Student: The target is 2-amino-4-hydroxy-6-hydroxymethyldihydropteridine diphosphokinase from Hornefia.

Target sequence: MPSAEKKQPAPAGTAAAKQPATVAIIALGSNMGDREMYLRRAWEEIEGRAGHITKASSIMETEAYGYTDQDNFLNMVLEIETGLSPHRLLAELLTIEAELGRVRTIHWGPRTIDLDIIYYGDQIIDDDDLRVPHPDLHNREFVLRPIAEIEPEWYDPKRQKTVGQMLDELI

Starting minibinder: SEAVKELAKRFEEYKSGGKDEEELKKILEEMLEVVKDDKILALSIELAIMALNKKPPNQDLAANALSQVLKLAQ

Structure prediction before any mutation:
């Protein structure tokens, strides 16, 4: 084979500078303690460590009904541009959860913030550690509704329909 | 409320005008005072102000957040 294929690549610095960020959707939920403070701290940590926040949904409160002792959730979603791989992004989100969930709590206290990767571009990932799009998304109005607020036309590659369509089908 | 209606009008002028970053910040700060007793709406405005204070400022995110709070406050 001629060496032409080796001589044509752009300089490494130029190629590295052109790596595009991937658009990801992150769901945030809090149902214990100072829920507003945990959402604020998660926002700050995501912006500092995971990627650039480009869109944010309203904060939605979801009530538990009747016979359960569950506290109400505050839910929102963020759209971010990230240069992290899906598994690096997961690792950062898990670290943020651990740091916020253990702050000023007893050793045995439950976590107070949940951070989930809902979408990572148009990728389908099905590993032992990570499943994207989120496998239960089509049943989760508290995630679909805030995504539909900021990205109703977002296409789910696994289910082959938009977020708006999935929300409409759920009710 | 009259304060929310006045801020909504200023926001419309912001959107149709030059989209001056300092005007958006003033509207957000005034809106924060209006919604201070609603912790969820106040958080939304505080997050919008944080987005506007980034380098570079995310004016679109902040404006969108204000738009949503105005809808919920009216």
């Amino acid at each position: 084979m001629p060496s032409a294929e080796k001589k044509q690549p752009a300089p490494a610095g130029t190629a590295a500078a052109k790596q595009p960020a991937t658009v990801a959707i992150i769901a945030l939920g809090s149902n214990m303690g100072d829920r507003e403070m945990y959402l604020r701290r998660a926002w700050e940590e995501i912006e500092g460590r995971a990627g650039h926040i480009t869109k944010a949904s309203s904060i939605m409160e979801t009530e538990a009904y009747g016979y359960t002792d569950q506290d109400n959730f505050l839910n929102m979603v963020l759209e971010i541009e990230t240069g992290l791989s899906p598994h690096r992004l997961l690792a950062e989100l898990l670290t943020i959860e651990a740091e916020l969930g253990r702050v000023r709590t007893i050793h045995w206290g439950p976590r107070t913030i949940d951070l989930d990767i809902i979408y990572y571009g148009d990728q389908i990932i099905d590993d032992d550690d990570l499943r994207v799009p989120h496998p239960d998304l089509h049943n989760r109005e508290f995630v679909l509704r805030p995504i539909a607020e900021i990205e109703p036309e977002w296409y789910d590659p696994k289910r082959q329909k938009t977020v708006g369509q999935m929300l409409d089908e759920l009710i | 409320s009259e304060a929310v209606k006045e801020l909504a009008k200023r926001f419309e002028e912001y959107k149709s005008g030059g989209k001056d970053e300092e005007e958006l910040k003033k509207i957000l700060e005034e809106m924060l005072e209006v919604v201070k007793d609603d912790k969820i709406l106040a958080l939304s405005i505080e997050l919008a102000i944080m987005a506007l204070n980034k380098k570079p400022p995310n004016q679109d995110l902040a404006a969108n957040a204000l738009s949503q709070v105005l809808k919920l406050a009216q």

Every structure and binding outcome here is a computed prediction, with no affinity measurement behind it.

What does the binder edit I27L do?

Tutor: I27, in helix 2, has no stable contact with the target. The predicted effect is positive, and this mutant becomes the current lead. L27 makes no stable contact either, so the interface does not explain the gain. Leucine may fit the binder's own fold better.

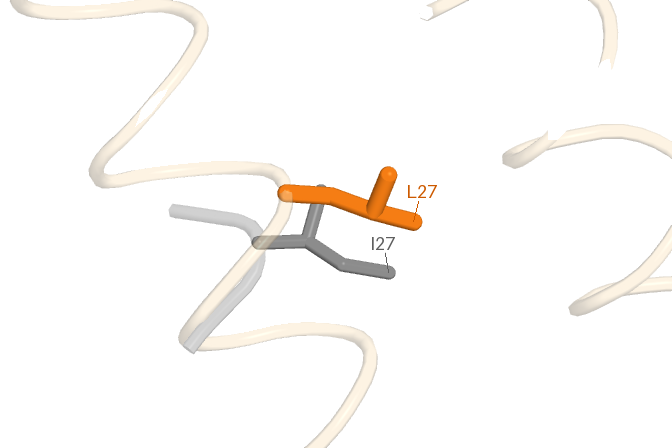
Close-up of I27L, with the old side chain gray and the new one orange; target residues, otherwise blue, are too distant to appear. The close-ups each come from a single predicted structure, whose polar contacts are dashed; only those that persist from model to model count as bonds in the text.

Student: What about adding E13A+S44Q+Q68S?

Tutor: E13, in helix 1, has no lasting target contact. S44, in helix 3, grazes target I59, and Q68, in helix 4, brushes target S58 and E149. The result is a predicted gain, so all three edits join the current lead.

Q44 rests against target S58 and I59 and hydrogen-bonds to the I59 backbone. S68 hydrogen-bonds to target E149, while A13 stays out of the interface. Glutamine's longer reach plausibly helps, but the credit cannot be assigned to one edit.

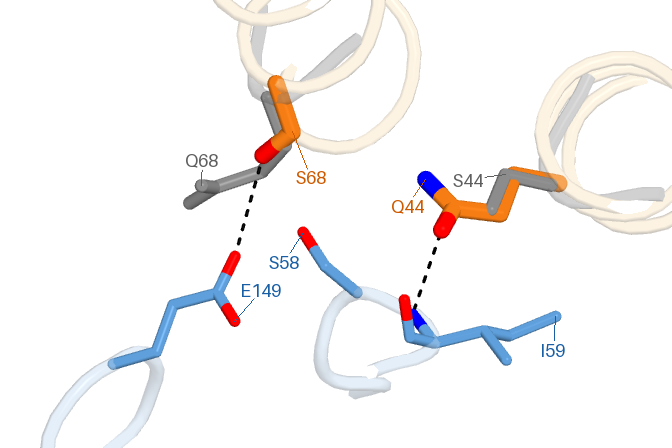
Q68S and S44Q are shown with target S58, I59 and E149.

Student: How does F11L+K39T+L72K fare?

Tutor: K39, in helix 3, lies against target E36. Neither F11 in helix 1 nor L72 in helix 4 touches the target consistently. The predicted effect is positive, and the current lead takes on these edits too.

T39 hydrogen-bonds to target E36, and K72 to target S58 and the backbone of I59. L11 finds no steady partner on the target, and binder S68 gives up its bond to target E149. The new polar contacts may outweigh that one, though no edit is tested alone.

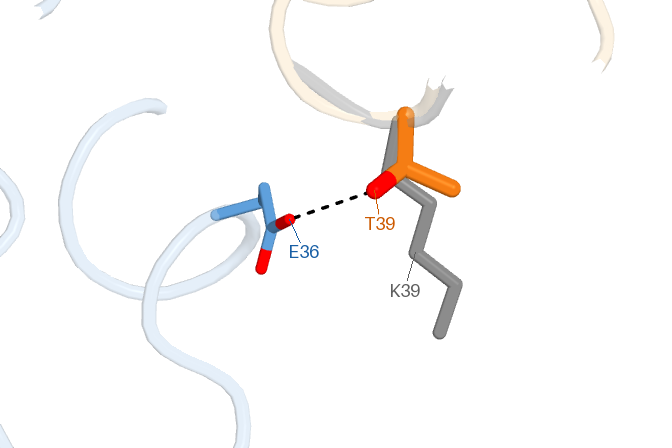
K39T is shown beside target E36.

Student: What happens with I40V+L47E+A51L?

Tutor: All three sit in helix 3. I40 nestles against target I59 and L74, L47 leans on target W43, and A51 just reaches that same tryptophan. This is a large predicted loss, and the current lead stands.

The mutant cannot be placed reliably on the target, so its contacts are unknown. Burying a charged glutamate beside the aromatic ring could be costly, but the shorter valine or bulkier leucine might also contribute.

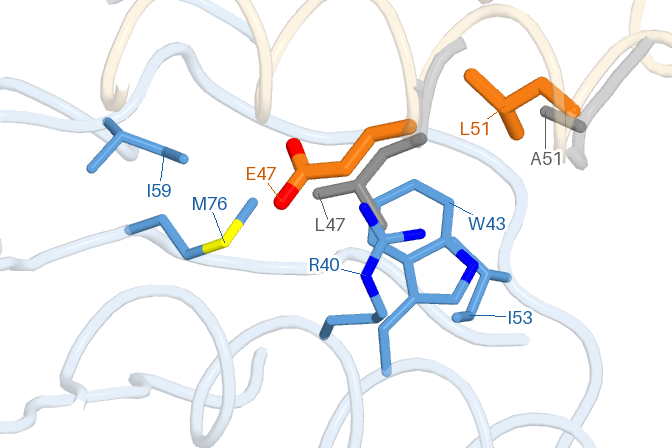
L47E and A51L are overlaid on the earlier design's pose, with target R40, W43, I53, I59 and M76.

Student: And L43Y by itself?

Tutor: Binder L43, in helix 3, sits among target E36, L39, R40 and I59. The predicted effect is strongly negative, so leucine stays. No dependable binding arrangement emerges. Since this is a single edit, the loss belongs to it, and my inference is that tyrosine's ring and hydroxyl fit poorly in a space that suits leucine.

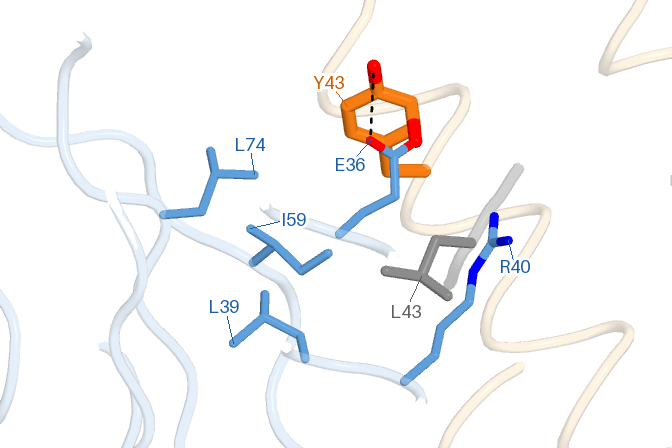
L43Y is shown among target E36, L39, R40, I59 and L74.

Student: What comes of L43M+Q44N+K55E?

Tutor: L43 occupies that same niche, and Q44 contacts target S58 and I59, bonding to the latter's backbone. The binder's K55, in a loop, has no regular target contact. A large predicted loss follows, and none of the edits is kept.

The modelled complex is too uncertain to read. Asparagine is one carbon shorter than glutamine and may fall short of the backbone, while flexible methionine may fill the niche less snugly. The charge reversal could matter as well.

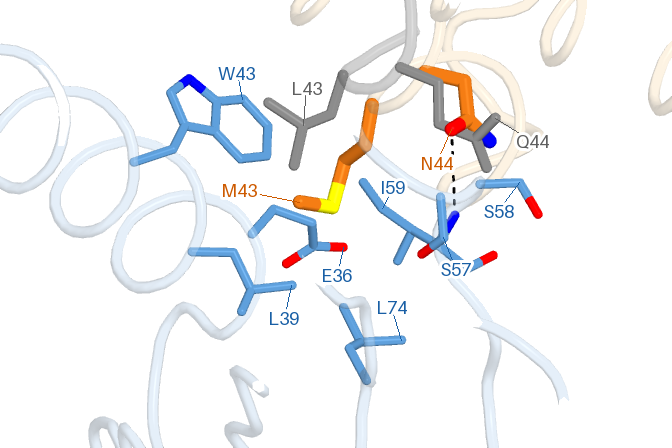
L43M and Q44N appear with target E36, L39, W43, S57, S58, I59 and L74.

Student: How about V34I+T39S+L47I?

Tutor: V34, in helix 2, has no stable target contact, T39 hydrogen-bonds to target E36, and L47 rests on target W43. The predicted effect is sharply negative, leaving the current lead unchanged.

There is no trustworthy placement to inspect. These edits look conservative, but isoleucine branches closer to the backbone than leucine, which could spoil the fit against target W43. The other two edits cannot be cleared of a role.

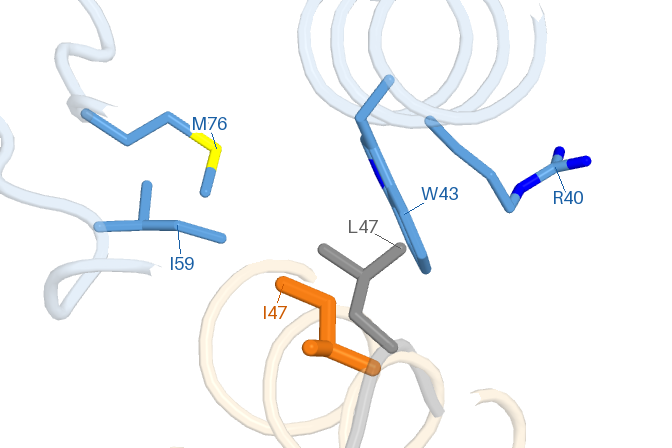
L47I is shown with target R40, W43, I59 and M76.

Student: What does I40Q+K54N+L61V give?

Tutor: I40 touches target I59 and L74, and the loop residue K54 forms a salt bridge with target E47. L61, in helix 4, lies across target W43, K55 and A56. The mutant shows a large predicted loss and is set aside.

Q40 still meets target L74 and hydrogen-bonds to E61, but leaves I59. N54 only skims target E47 and H52, and V61 contacts target W43 and T54. Binder L47 and M50 pick up packing with target M76 and R40, respectively, while binder Q44 and N58 lose their bonds to the backbone of target I59 and T54. The new contacts apparently fail to make up for those bonds and the salt bridge.

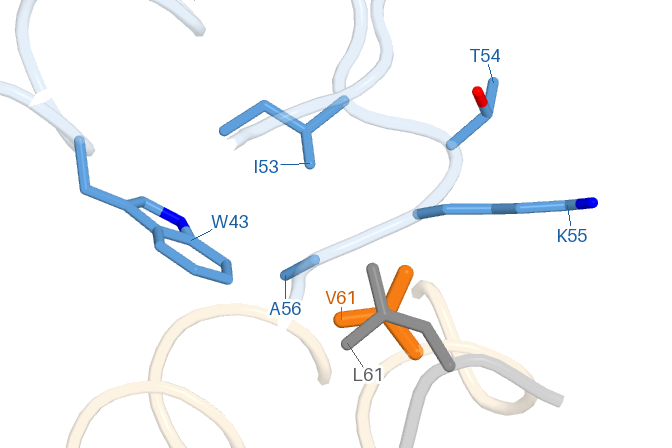
L61V appears beside target W43, I53, T54, K55 and A56.

Student: What is the effect of M50N?

Tutor: M50, in helix 3, lies along target E44. The predicted loss is large, so methionine is retained.

N50 makes only glancing contact with target W43 and E44. Binder N64 gains packing with target K55 and a bond to the A56 backbone. However, binder K54 loses its salt bridge, N58 its backbone bond, and L61 its contact with target A56. This suggests that the long nonpolar side chain helps seat the neighboring loop and helix.

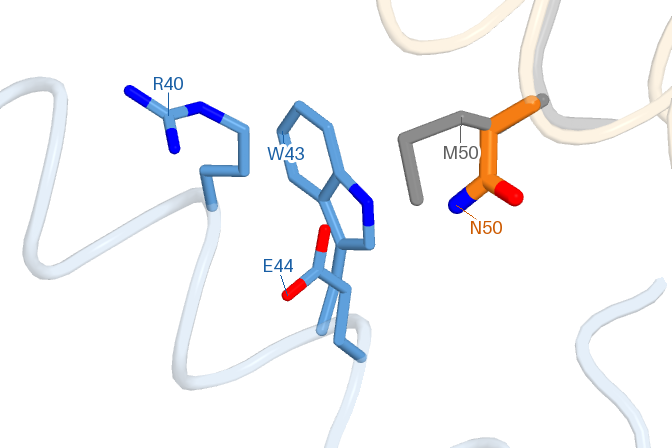
M50N is shown with target R40, W43 and E44.

Student: And E46R+L47A+A51S?

Tutor: E46, in helix 3, lies against target R40 and forms a salt bridge with it. L47 contacts target W43, which A51 touches lightly. Here the predicted effect is strongly negative, and the edits are dropped.

The prediction settles on no reliable complex. Arginine would put a positive charge next to target R40, and alanine would remove most of the side chain covering W43, so either is a plausible cause.

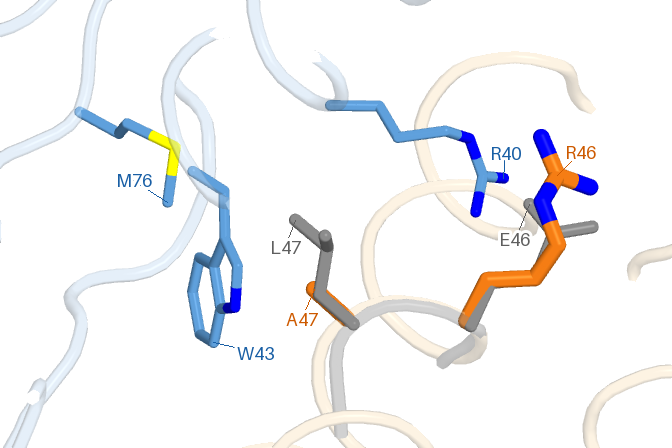
L47A and E46R are superimposed on the earlier design's pose, with target R40, W43 and M76.

Student: What about Q44M alone?

Tutor: Q44 sits against target S58 and I59 and hydrogen-bonds to the I59 backbone. Replacing it brings a large predicted loss, so glutamine remains.

M44 touches both residues but lacks the amide for that bond. Binder L43 gains contact with target W43, and binder N64 bonds to the target A56 backbone. Meanwhile, binder M50, N58 and L61 lose their links to target E44, T54 and W43, respectively. The likely lesson is that similar length is not enough here, and that the hydrogen bond helps position the binder.

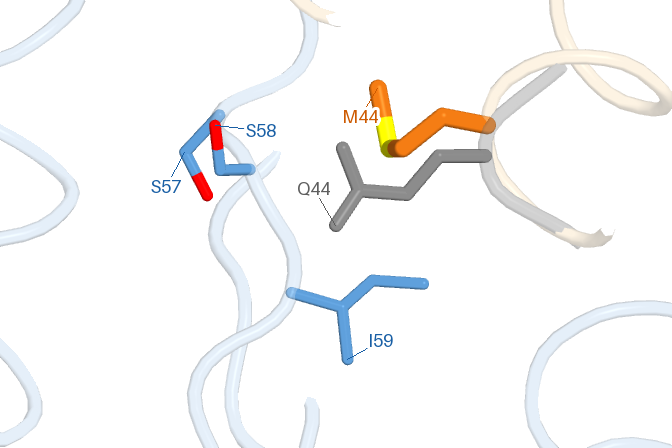
Q44M is shown against target S57, S58 and I59.

Student: How does L43M+L61A+K72E turn out?

Tutor: L43 contacts target E36, L39, R40 and I59, and L61 covers target W43, K55 and A56. K72 bonds to target S58 and the I59 backbone. The predicted effect is heavily negative, and the current lead holds.

With the binder's position uncertain, I can only suggest reasons. Alanine offers much less nonpolar surface, and glutamate cannot donate hydrogen bonds as lysine does. L43M again comes with other edits, so its own cost is unclear.

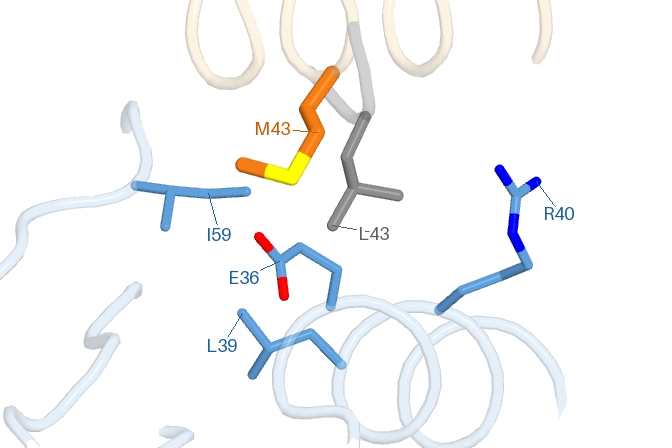
L43M is laid over the earlier design's pose, with target E36, L39, R40 and I59.

Student: What follows from I40S+Q44S+M50I?

Tutor: I40 meets target I59 and L74, Q44 holds the target I59 backbone, and M50 rests on target E44. This mutant gives a large predicted loss and is not carried forward.

No convincing docked arrangement appears. Two small serines probably sacrifice packing and the backbone bond, and isoleucine lacks methionine's reach, but their shares cannot be separated.

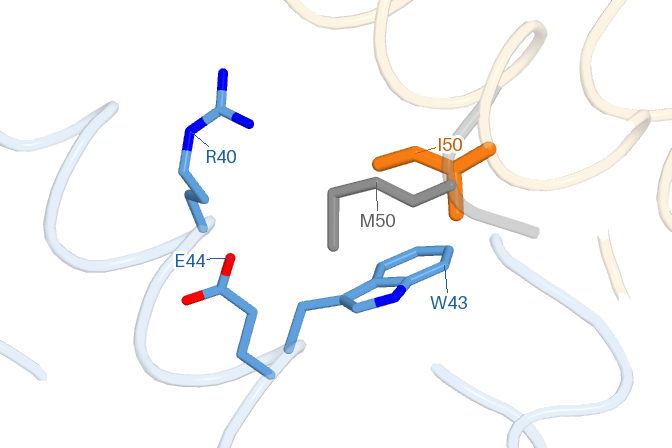
M50I is overlaid on the earlier design's pose, with target R40, W43 and E44.

Student: What happens with I40S+K54A+L61F?

Tutor: I40 covers target I59 and L74, K54 pairs with target E47, and L61 sits on target W43, K55 and A56. The predicted effect is strongly negative, so the current lead is kept.

The binding mode is unresolved. Alanine cannot form the salt bridge, serine offers little to a nonpolar patch, and phenylalanine may crowd target W43. Any combination of these could be responsible.

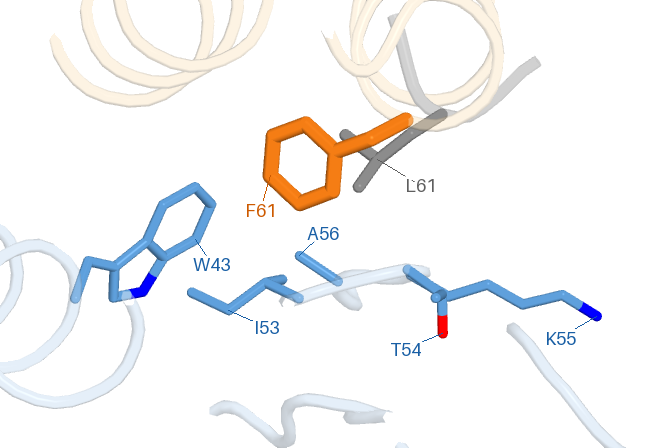
L61F appears with target W43, I53, T54, K55 and A56.

Student: And L43Y+K54A+K72V?

Tutor: L43 fills the niche beside target L39 and I59, K54 bridges to target E47, and K72 bonds to target S58 and I59. The outcome is a large predicted loss, and the edits are discarded.

The complex is too doubtful for contacts to be assigned. L43Y causes a large predicted loss on its own and may suffice here, so this says little about the two lysines.

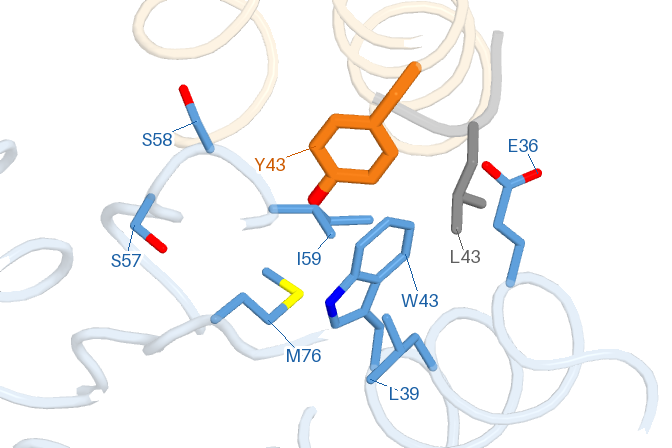
L43Y is shown with target E36, L39, W43, S57, S58, I59 and M76.

Student: Which design is best overall?

Tutor: The current lead, carrying F11L+E13A+I27L+K39T+S44Q+Q68S+L72K. It shows a large predicted gain over the start, and its interface is modelled with confidence.

Final sequence: SEAVKELAKRLEAYKSGGKDEEELKKLLEEMLEVVKDDTILALQIELAIMALNKKPPNQDLAANALSSVLKKAQ

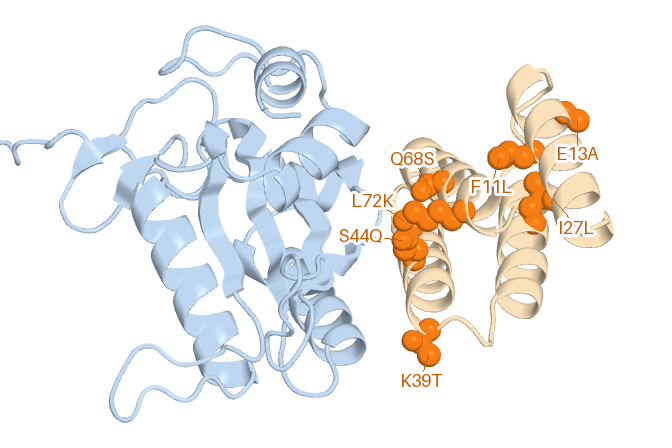
The whole final complex shows the target in pale blue and the binder in pale orange, with side chains that differ from the start as orange spheres.

Student: So what does this target want from a binder?

Tutor: The predictions favor a closely fitted nonpolar center, supplied mostly by helix 3. Binder I40 covers target I59 and L74, L43 fits among target E36, L39, R40 and I59, and L47 and L61 both meet target W43. Single edits give the clearest evidence, favoring leucine over tyrosine at binder position 43, methionine over asparagine at 50, and glutamine over methionine at 44, where the amide reaches the target I59 backbone.

Around that center, they favor matched polar partners. Acidic E46 and basic K54 on the binder form salt bridges with target R40 and E47. Binder T39 hydrogen-bonds to target E36, N58 to the target T54 backbone, and K72 to target S58 and I59. None of these is edited alone, so their individual worth is less certain.

The predictions argue against a bulky aromatic at binder position 43, a short polar residue at 50, and giving up the hydrogen bond at 44. More tentatively, they disfavor shrinking, reshaping or adding polarity to positions 40, 47 and 61, and removing or reversing the charges around them.